Side chains at the interface of a minibinder and a haloacid dehalogenase-like hydrolase

The starting design is a 66-residue minibinder that rests its third and fourth helices, and the loop between them, against a haloacid dehalogenase-like hydrolase from Sphingobacteriaceae. All structures and binding outcomes here are computational estimates, and none has been measured.

Target sequence: MKSYKEYPSDKNVFLFELDDILYPKKDYILQVYYLFSNFIEFTETTPDSKSLLSFMQKQYEEYGEDGMFDKIKEQFGLAEQYREKFGRIHVQAHLPLKLLLFPETTQLLQDLQDAGKNVAILTKGNPLEQLNKLKHIDWQGLDKGMKVYFIDELNFRNIEPISYIADEFRIQPEEIAIIE

Starting binder sequence: PSEALKKVKSAKGELSPEEVRKILRIAKKEGPEIVFEVIYYLLALHRPLIGKLELYDIIVEVVYND

Predicted starting complex, target first:
């Protein structure tokens, strides 16, 4: 991530992706998997939460989150009925631990605030899941005045994000610094 | 024709929490596809982070009732 002094002075809106830009995505995903694993052990007794969590963590680290429930079914024979719960917990998980900003991100946000620059988020993914992540970030007061935009919502409305955001801030698109 | 979609599409700015609850309750009666679309229009009306987090809490309360 660039430091504030590395950006051109004519940048007036700083537009951040969420996952792996503001905070490590694994810090959200592994807490979701921890909660799901405990739910399954409590409900079904087998697989035990330790085995299920260890499997999901290894698969996530090697291949990412895509197709995770199908992998769980193949490995452990988990009933299809749990697919809905697995999806819901990504959106609604009550995280035991706050999500911490990267140190360099904290410094950049502070410098932008001190310089009177605008900060916004433009993030991909399920908007409700992304909002749950944003809800759990320890912002340290750096979220004041922040606006949030969702790529999936803008795509649903057939809106090009950069021109739309520039218009809302009353700036030219060239004044947007994209941080992704 | 959806009453919930008509209400949210006619809005000119952020809606009050009570208006959001009313629209979501109507959408819930109209079906899951209407709920999905209403959520996206509501997200479009509420750009500040604090307003979106408030909206998120209401959506979870009304739609999921858990």
């Amino acid at each position: 991530m660039k430091s504030y002094k590395e950006y051109p002075s004519d940048k007036n809106v700083f537009l951040f992706e969420l996952d792996d830009i503001l905070y490590p995505k694994k810090d959200y995903i592994l807490q979701v998997y921890y909660l799901f694993s405990n739910f399954i052990e409590f409900t079904e007794t087998t697989p035990d939460s330790k085995s299920l969590l260890s499997f999901m963590q290894k698969q996530y680290e090697e291949y990412g989150e895509d197709g995770m429930f199908d992998k769980i079914k193949e490995q452990f024979g988990l009933a299809e009925q749990y697919r809905e719960k697995f999806g819901r917990i990504h959106v609604q998980a009550h995280l035991p631990l706050k999500l911490l900003l990267f140190p360099e991100t904290t410094q950049l946000l502070q410098d932008l605030q001190d310089a009177g620059k605008n900060v916004a988020i433009l993030t991909k993914g399920n908007p409700l899941e992304q909002l749950n992540k944003l809800k759990h970030i320890d912002w340290q007061g750096l979220d004041k005045g922040m606006k949030v935009y969702f790529i999936d919502e803008l795509n649903f409305r057939n809106i090009e994000p950069i021109s739309y955001i520039a218009d809302e801030f009353r700036i030219q698109p060239e004044e947007i610094a994209i941080i992704e | 024709p959806s009453e919930a979609l008509k209400k949210v599409k006619s809005a000119k700015g952020e809606l009050s929490p009570e208006e959001v609850r009313k629209i979501l309750r109507i959408a819930k009666k109209e079906g899951p596809e209407i709920v999905f679309e209403v959520i996206y229009y509501l997200l479009a009306l509420h750009r500040p982070l604090i307003g979106k987090l408030e909206l998120y809490d209401i959506i979870v309360e009304v739609v999921y009732n858990d």

On binder helix 3, E37, Y40 and Y41 gather around target F156, while I39 meets target L128 and L43 meets target P127 and F150. The binder's loop residue R47 runs alongside the target strand containing V148. Helix 4 lays L49, L53, Y56 and I59 along the target helix that carries L128, L131, L134 and K135, and binder D57 forms a salt bridge with that lysine. This design is the current lead as the steps begin.

1. The edit I59H replaces a helix 4 isoleucine that rests against target L128. Predicted binding is far weaker, and the variant cannot be placed on the target with confidence. A polar ring is probably a poor substitute for an aliphatic side chain beside this leucine. I59 stays.

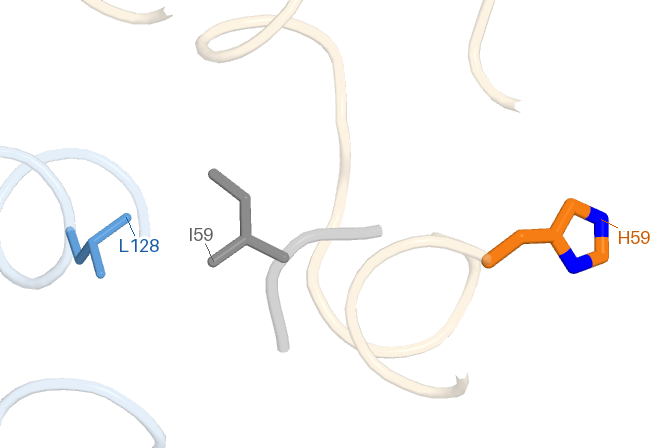
Binder edit I59H is laid onto the earlier design's pose beside target L128, with the old side chain gray, the new one orange and the target residue blue. Only one of the repeated predictions is pictured each time, with dashes for its possible hydrogen bonds; only those that persist from model to model count as bonds in the text.

2. In A44W/L49E, the old alanine only grazes target E153 and R157, whereas the leucine nestles among target L134, W139, D143, M146 and V148. The pair is predicted to destabilize the complex severely and is dropped. No reliable bound arrangement emerges. A carboxylate in a largely nonpolar pocket near D143 is a plausible cause, though the bulky tryptophan could also interfere.

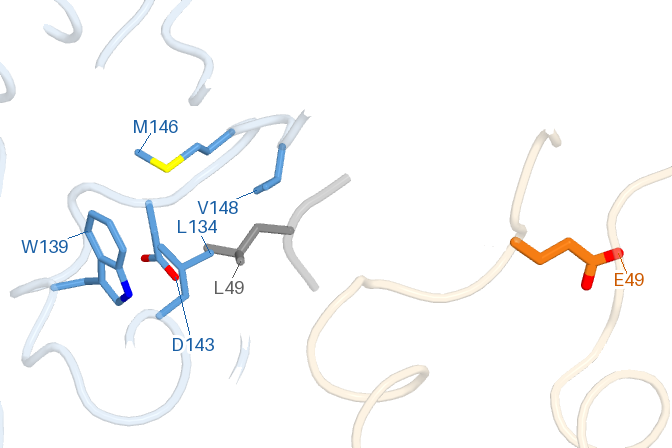
Binder edit L49E is overlaid on the earlier pose among target L134, W139, D143, M146 and V148.

3. L53K/D66L changes a leucine lying against target K135 and the terminal aspartate, which has no lasting target contact. Predicted affinity falls sharply, so the current lead stands. The binding geometry is uncertain, but a new lysine next to K135 may bring repulsion where there was nonpolar contact with the lysine's carbon chain.

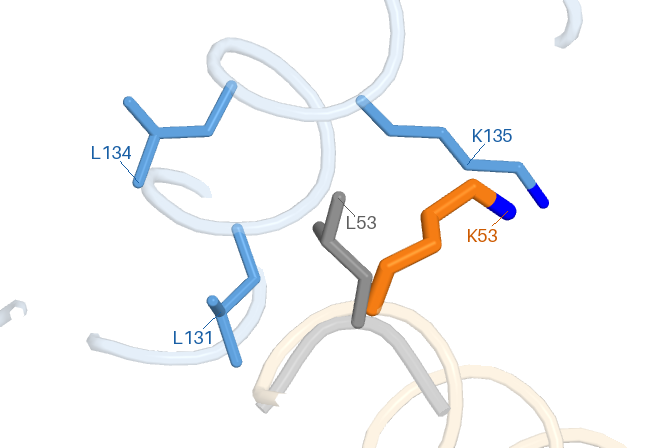
Binder edit L53K is superimposed on the earlier pose near target L131, L134 and K135.

4. I59V/D66N shortens the side chain facing target L128 and neutralizes the free terminal side chain. Predicted binding is weaker, and neither edit is kept. V59 still reaches L128, and binder R47 and L53 gain contacts with target E168 and L131, respectively. Valine may cover L128 less fully, although its effect is not separated from that of D66N.

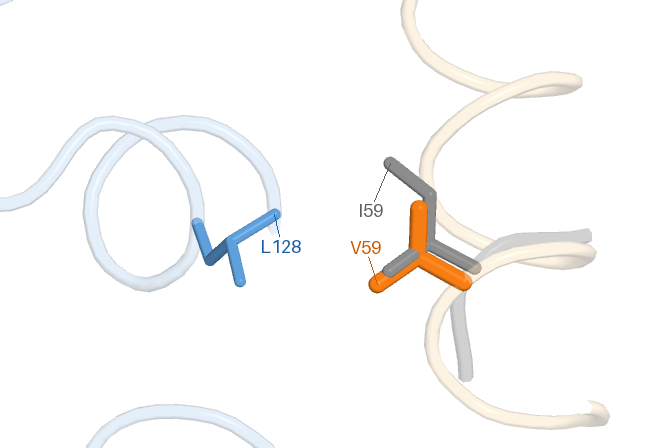
Binder edit I59V is shown next to target L128.

5. I50E/G51A alters two residues early in helix 4, neither in steady contact with the target. The pair is predicted to stabilize the complex, and this variant becomes the current lead. The new residues also stay clear of the target, but binder R47 trades its salt bridge with target E153 for one with E168, and binder L53 reaches target L131. Similar gains accompany the loss in step 4, so they are a weak explanation. More likely, alanine steadies the helix better than glycine, or glutamate suits an exposed site better than isoleucine.

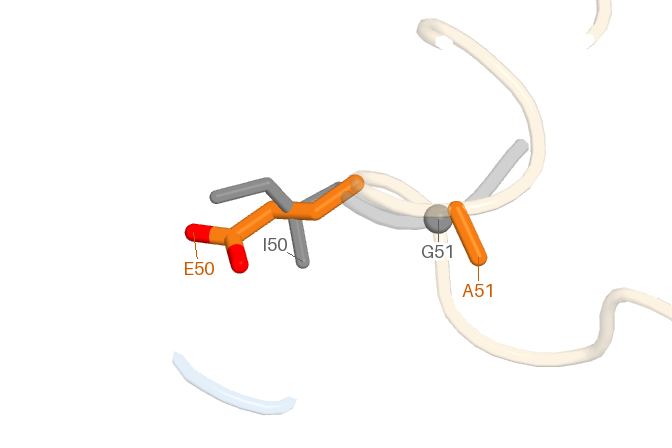
Binder edits I50E/G51A are shown, with no target residue near enough to draw.

6. L49W/V60T enlarges the leucine seated against target L134, M146 and V148, and puts a hydroxyl on the residue touching target Q92. Predicted affinity falls, and the edits are set aside. W49 adds contact with target L131 and a hydrogen bond to D143, but binder K52 and L53 lose L131, and T60 only brushes Q92. The indole may gain its contacts at its neighbors' expense.

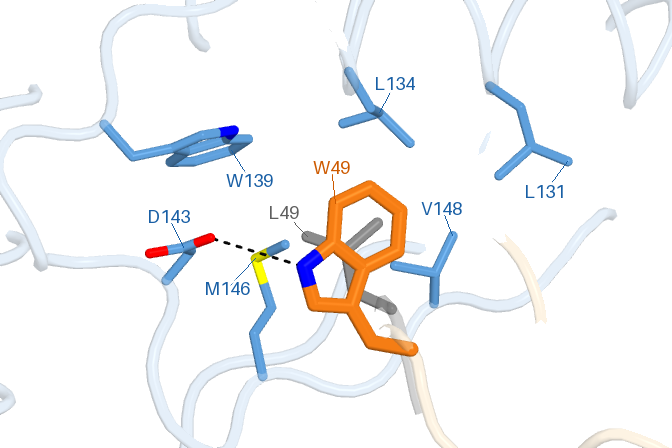
Binder edit L49W appears among target L131, L134, W139, D143, M146 and V148.

7. In I59L/Y64S, the isoleucine sits against target L128 and the tyrosine covers target R88, V91 and Q92. The combination is predicted to diminish binding and is not carried forward. L59 keeps the L128 contact, but binder I39 loses it, and S64 scarcely reaches R88 and Q92. Either the missing ring or the altered shape at position 59 could be responsible.

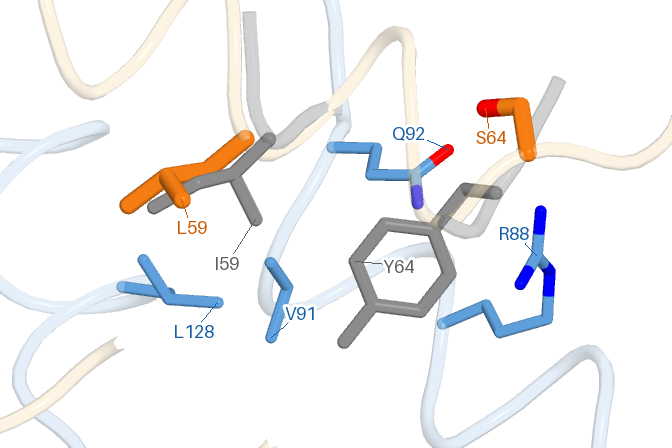
Binder edits I59L/Y64S are drawn with target R88, V91, Q92 and L128.

8. Y40E/R47Y/L49F changes three interface residues at once. Binder Y40 lies against target P127, D152, E153 and F156, R47 bonds with target Y164 and E168, and L49 occupies its pocket by target L134. Predicted binding is much weaker, and the current lead is unchanged. Without a trustworthy pose the cause stays open, although glutamate beside the acidic D152 and E153 is a reasonable suspect.

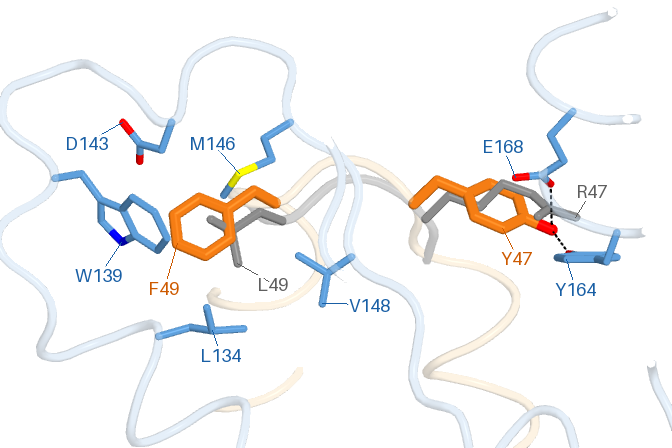
Binder edits R47Y/L49F are shown with target L134, W139, D143, M146, V148, Y164 and E168.

9. R47L/Y56F removes the arginine that bonds with target Y164 and E168, along with the hydroxyl of a tyrosine that hydrogen-bonds to target N132 and the V91 backbone. Predicted affinity rises, and both edits enter the current lead. F56 lies against target V91, L128, L131, N132 and K135, while L47 only skims target K147. Elsewhere, binder F36 meets target F156, L43 meets target L131, and H46 hydrogen-bonds to target E168. These gains may outweigh the lost bonds, but neither edit can be credited alone.

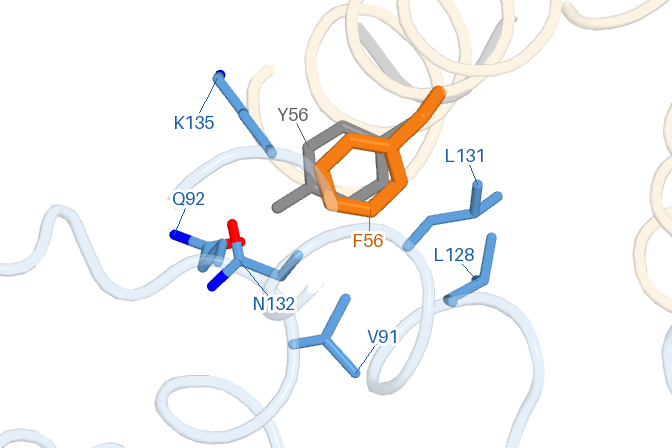
Binder edit Y56F is seen against target V91, Q92, L128, L131, N132 and K135.

10. L43W/L49I replaces one leucine touching target P127, L131 and F150 and another touching target L134 and W139. The pair is predicted to destabilize the complex greatly, so both leucines remain. There is no dependable pose to inspect. Tryptophan may be too large for position 43, and isoleucine's branching near the backbone may fit poorly at 49.

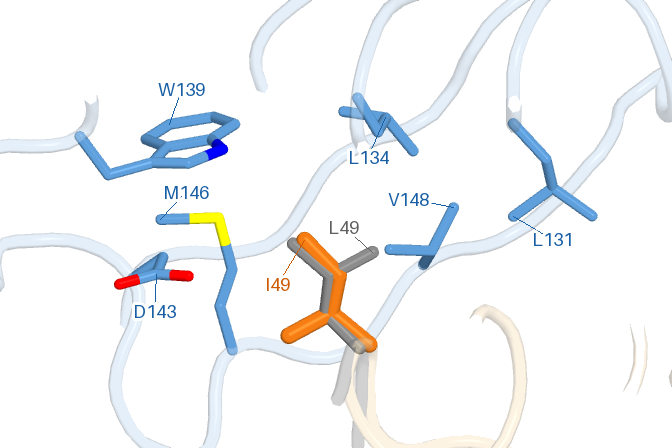
Binder edit L49I is drawn among target L131, L134, W139, D143, M146 and V148.

11. Y40T/D57S exchanges the ring lying on target P127, E153 and F156 and the aspartate paired with target K135. Predicted affinity falls steeply, and the variant is discarded. T40 no longer reaches P127, S57 has no steady partner, and binder E37 and Y41 both lose F156. Poorer packing and the missing salt bridge may each contribute.

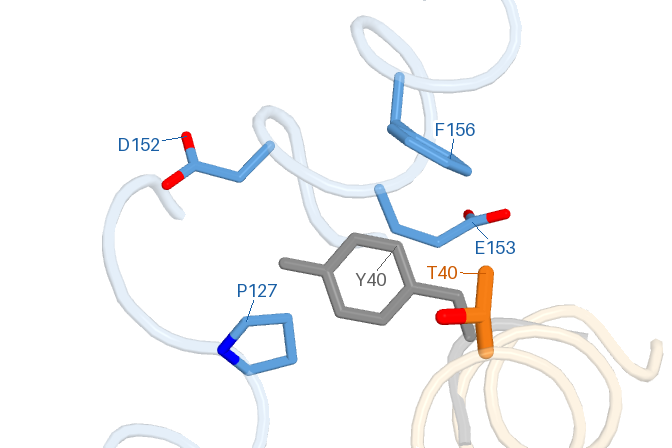
Binder edit Y40T is shown beside target P127, D152, E153 and F156.

12. L43I, made alone, moves the branch point of the side chain touching target P127, L131 and F150. It is predicted to boost binding and joins the current lead. I43 keeps P127 and F150 and exchanges L131 for E153, while binder Y41 loses target F156. Since the two residues match in size and are both nonpolar, shape is the likely reason, with leucine perhaps sitting less comfortably here.

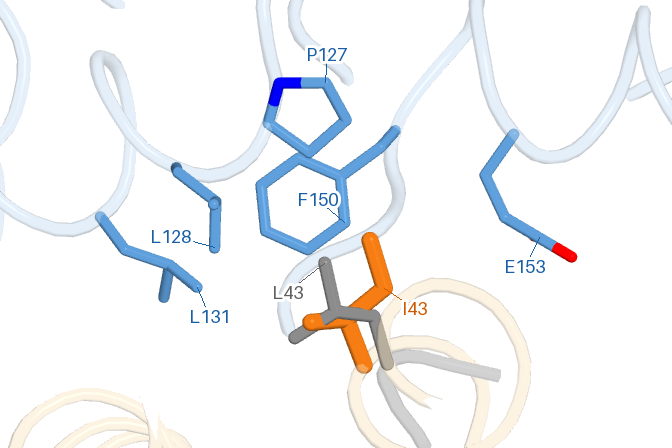
Binder edit L43I appears with target P127, L128, L131, F150 and E153.

13. F36G/I59S takes away the ring against target F156 and shrinks the residue against target L128. Predicted binding is far weaker, and neither edit survives. Both new residues lack steady target contact, and binder F56 loses target V91. The loss probably reflects reduced cover of two nonpolar patches, and glycine may also loosen helix 3.

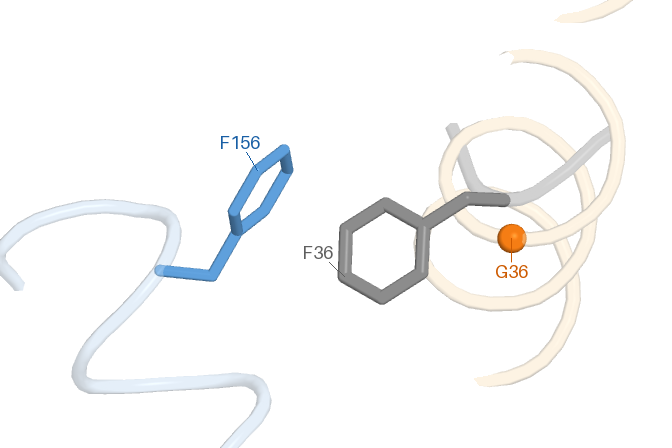
Binder edit F36G is shown next to target F156.

14. L47R/K52A/F56Y restores two starting residues and trims a lysine. Beforehand, binder L47 grazes target K147, K52 touches target V148 and hydrogen-bonds to its backbone, and F56 lies on the patch around target L131 and N132. The set is predicted to stabilize the complex and is carried forward. R47 regains its bonds to target E153, Y164 and the V148 backbone, Y56 recovers both hydrogen bonds, and A52 hardly contacts the target. Because the opposite edits at 47 and 56 are favored in step 9, their value may depend on the surroundings, now including I43 and A52. K52A could also help by itself, but it is not isolated.

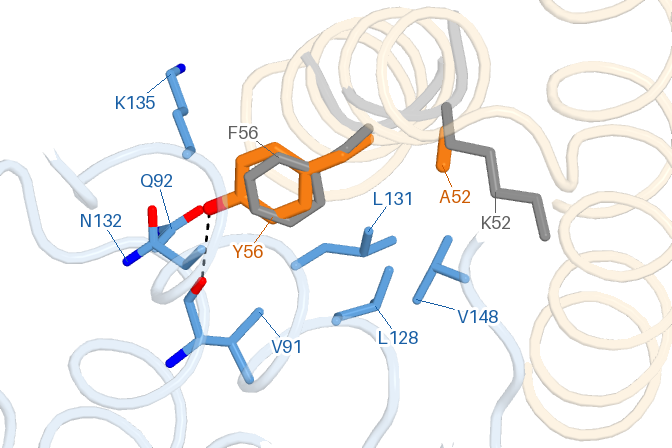
Binder edits K52A/F56Y are drawn with target V91, Q92, L128, L131, N132, K135 and V148.

15. I43A/P48N cuts back the isoleucine on target P127, F150 and E153 and replaces a loop proline that lightly touches target M146 and K147. Predicted binding is about the same, so the current lead is retained. A43 contacts only F150, N48 remains marginal, and binder F36 and R47 lose target F156 and K147, respectively. The contacts do not explain this tolerance, which suggests that bulk at 43 is not essential.

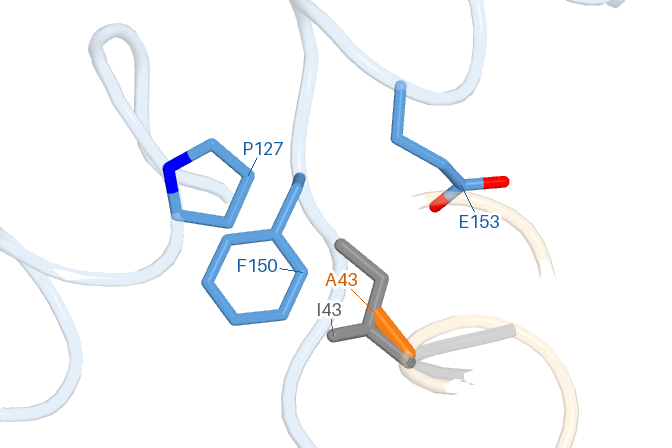
Binder edit I43A is seen beside target P127, F150 and E153.

16. R47T replaces the arginine that lies along target K147 and Y149, bonds with E153 and Y164, and sits near the like-charged R157. Predicted affinity is essentially unchanged, and R47 stays. T47 preserves the Y149 contact and the backbone hydrogen bond to target V148. Arginine's extra bonds may be offset by repulsion from R157 and the cost of ordering a long side chain.

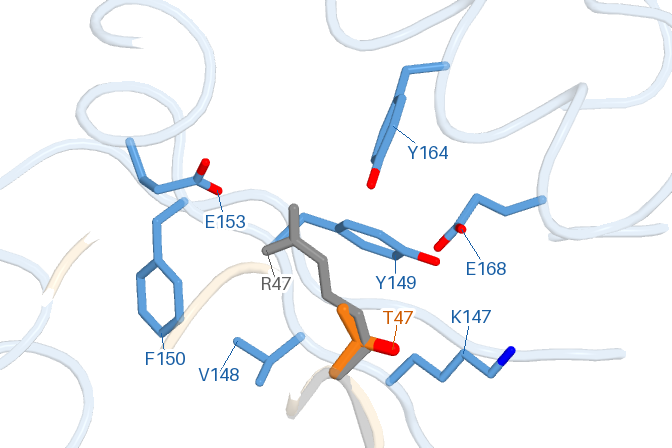
Binder edit R47T is shown with target K147, V148, Y149, F150, E153, Y164 and E168.

The best design overall comes from step 14 and differs from the start by L43I/I50E/G51A/K52A. Its predicted binding is far stronger than that of the starting design, and its interface is modelled with confidence.

Final binder sequence: PSEALKKVKSAKGELSPEEVRKILRIAKKEGPEIVFEVIYYLIALHRPLEAALELYDIIVEVVYND

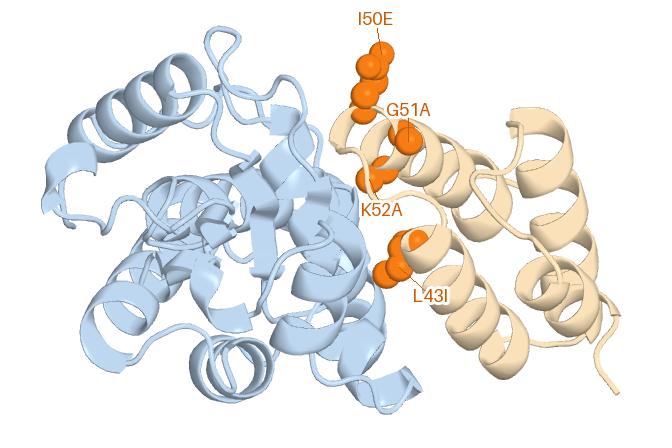
The whole final complex shows the target in pale blue and the binder in pale orange, with side chains that differ from the start as orange spheres.

For this target, the predictions favor well-fitted nonpolar and aromatic side chains on the binder: isoleucine at 59 against target L128, leucine at 49 in the pocket of target L134, W139 and M146, and rings at 36 and 40 around target F156. They also favor keeping binder L53 and D57 beside target K135, Y64 over target R88 and Q92, and an aromatic residue at 56. Most of these preferences are inferred from combined edits, so individual contributions remain uncertain.

Binder position 43 does better with isoleucine than leucine and appears to tolerate alanine. Position 47 accepts arginine or threonine, both keeping the backbone bond to target V148, and 52 can be small. E50 with A51 is favored despite making no steady target contact. The changes to avoid are polar residues at 59, charges at 49 or 53, loss of the ring at 36, 40 or 64, and bulky aromatics at 43, 44 or 49.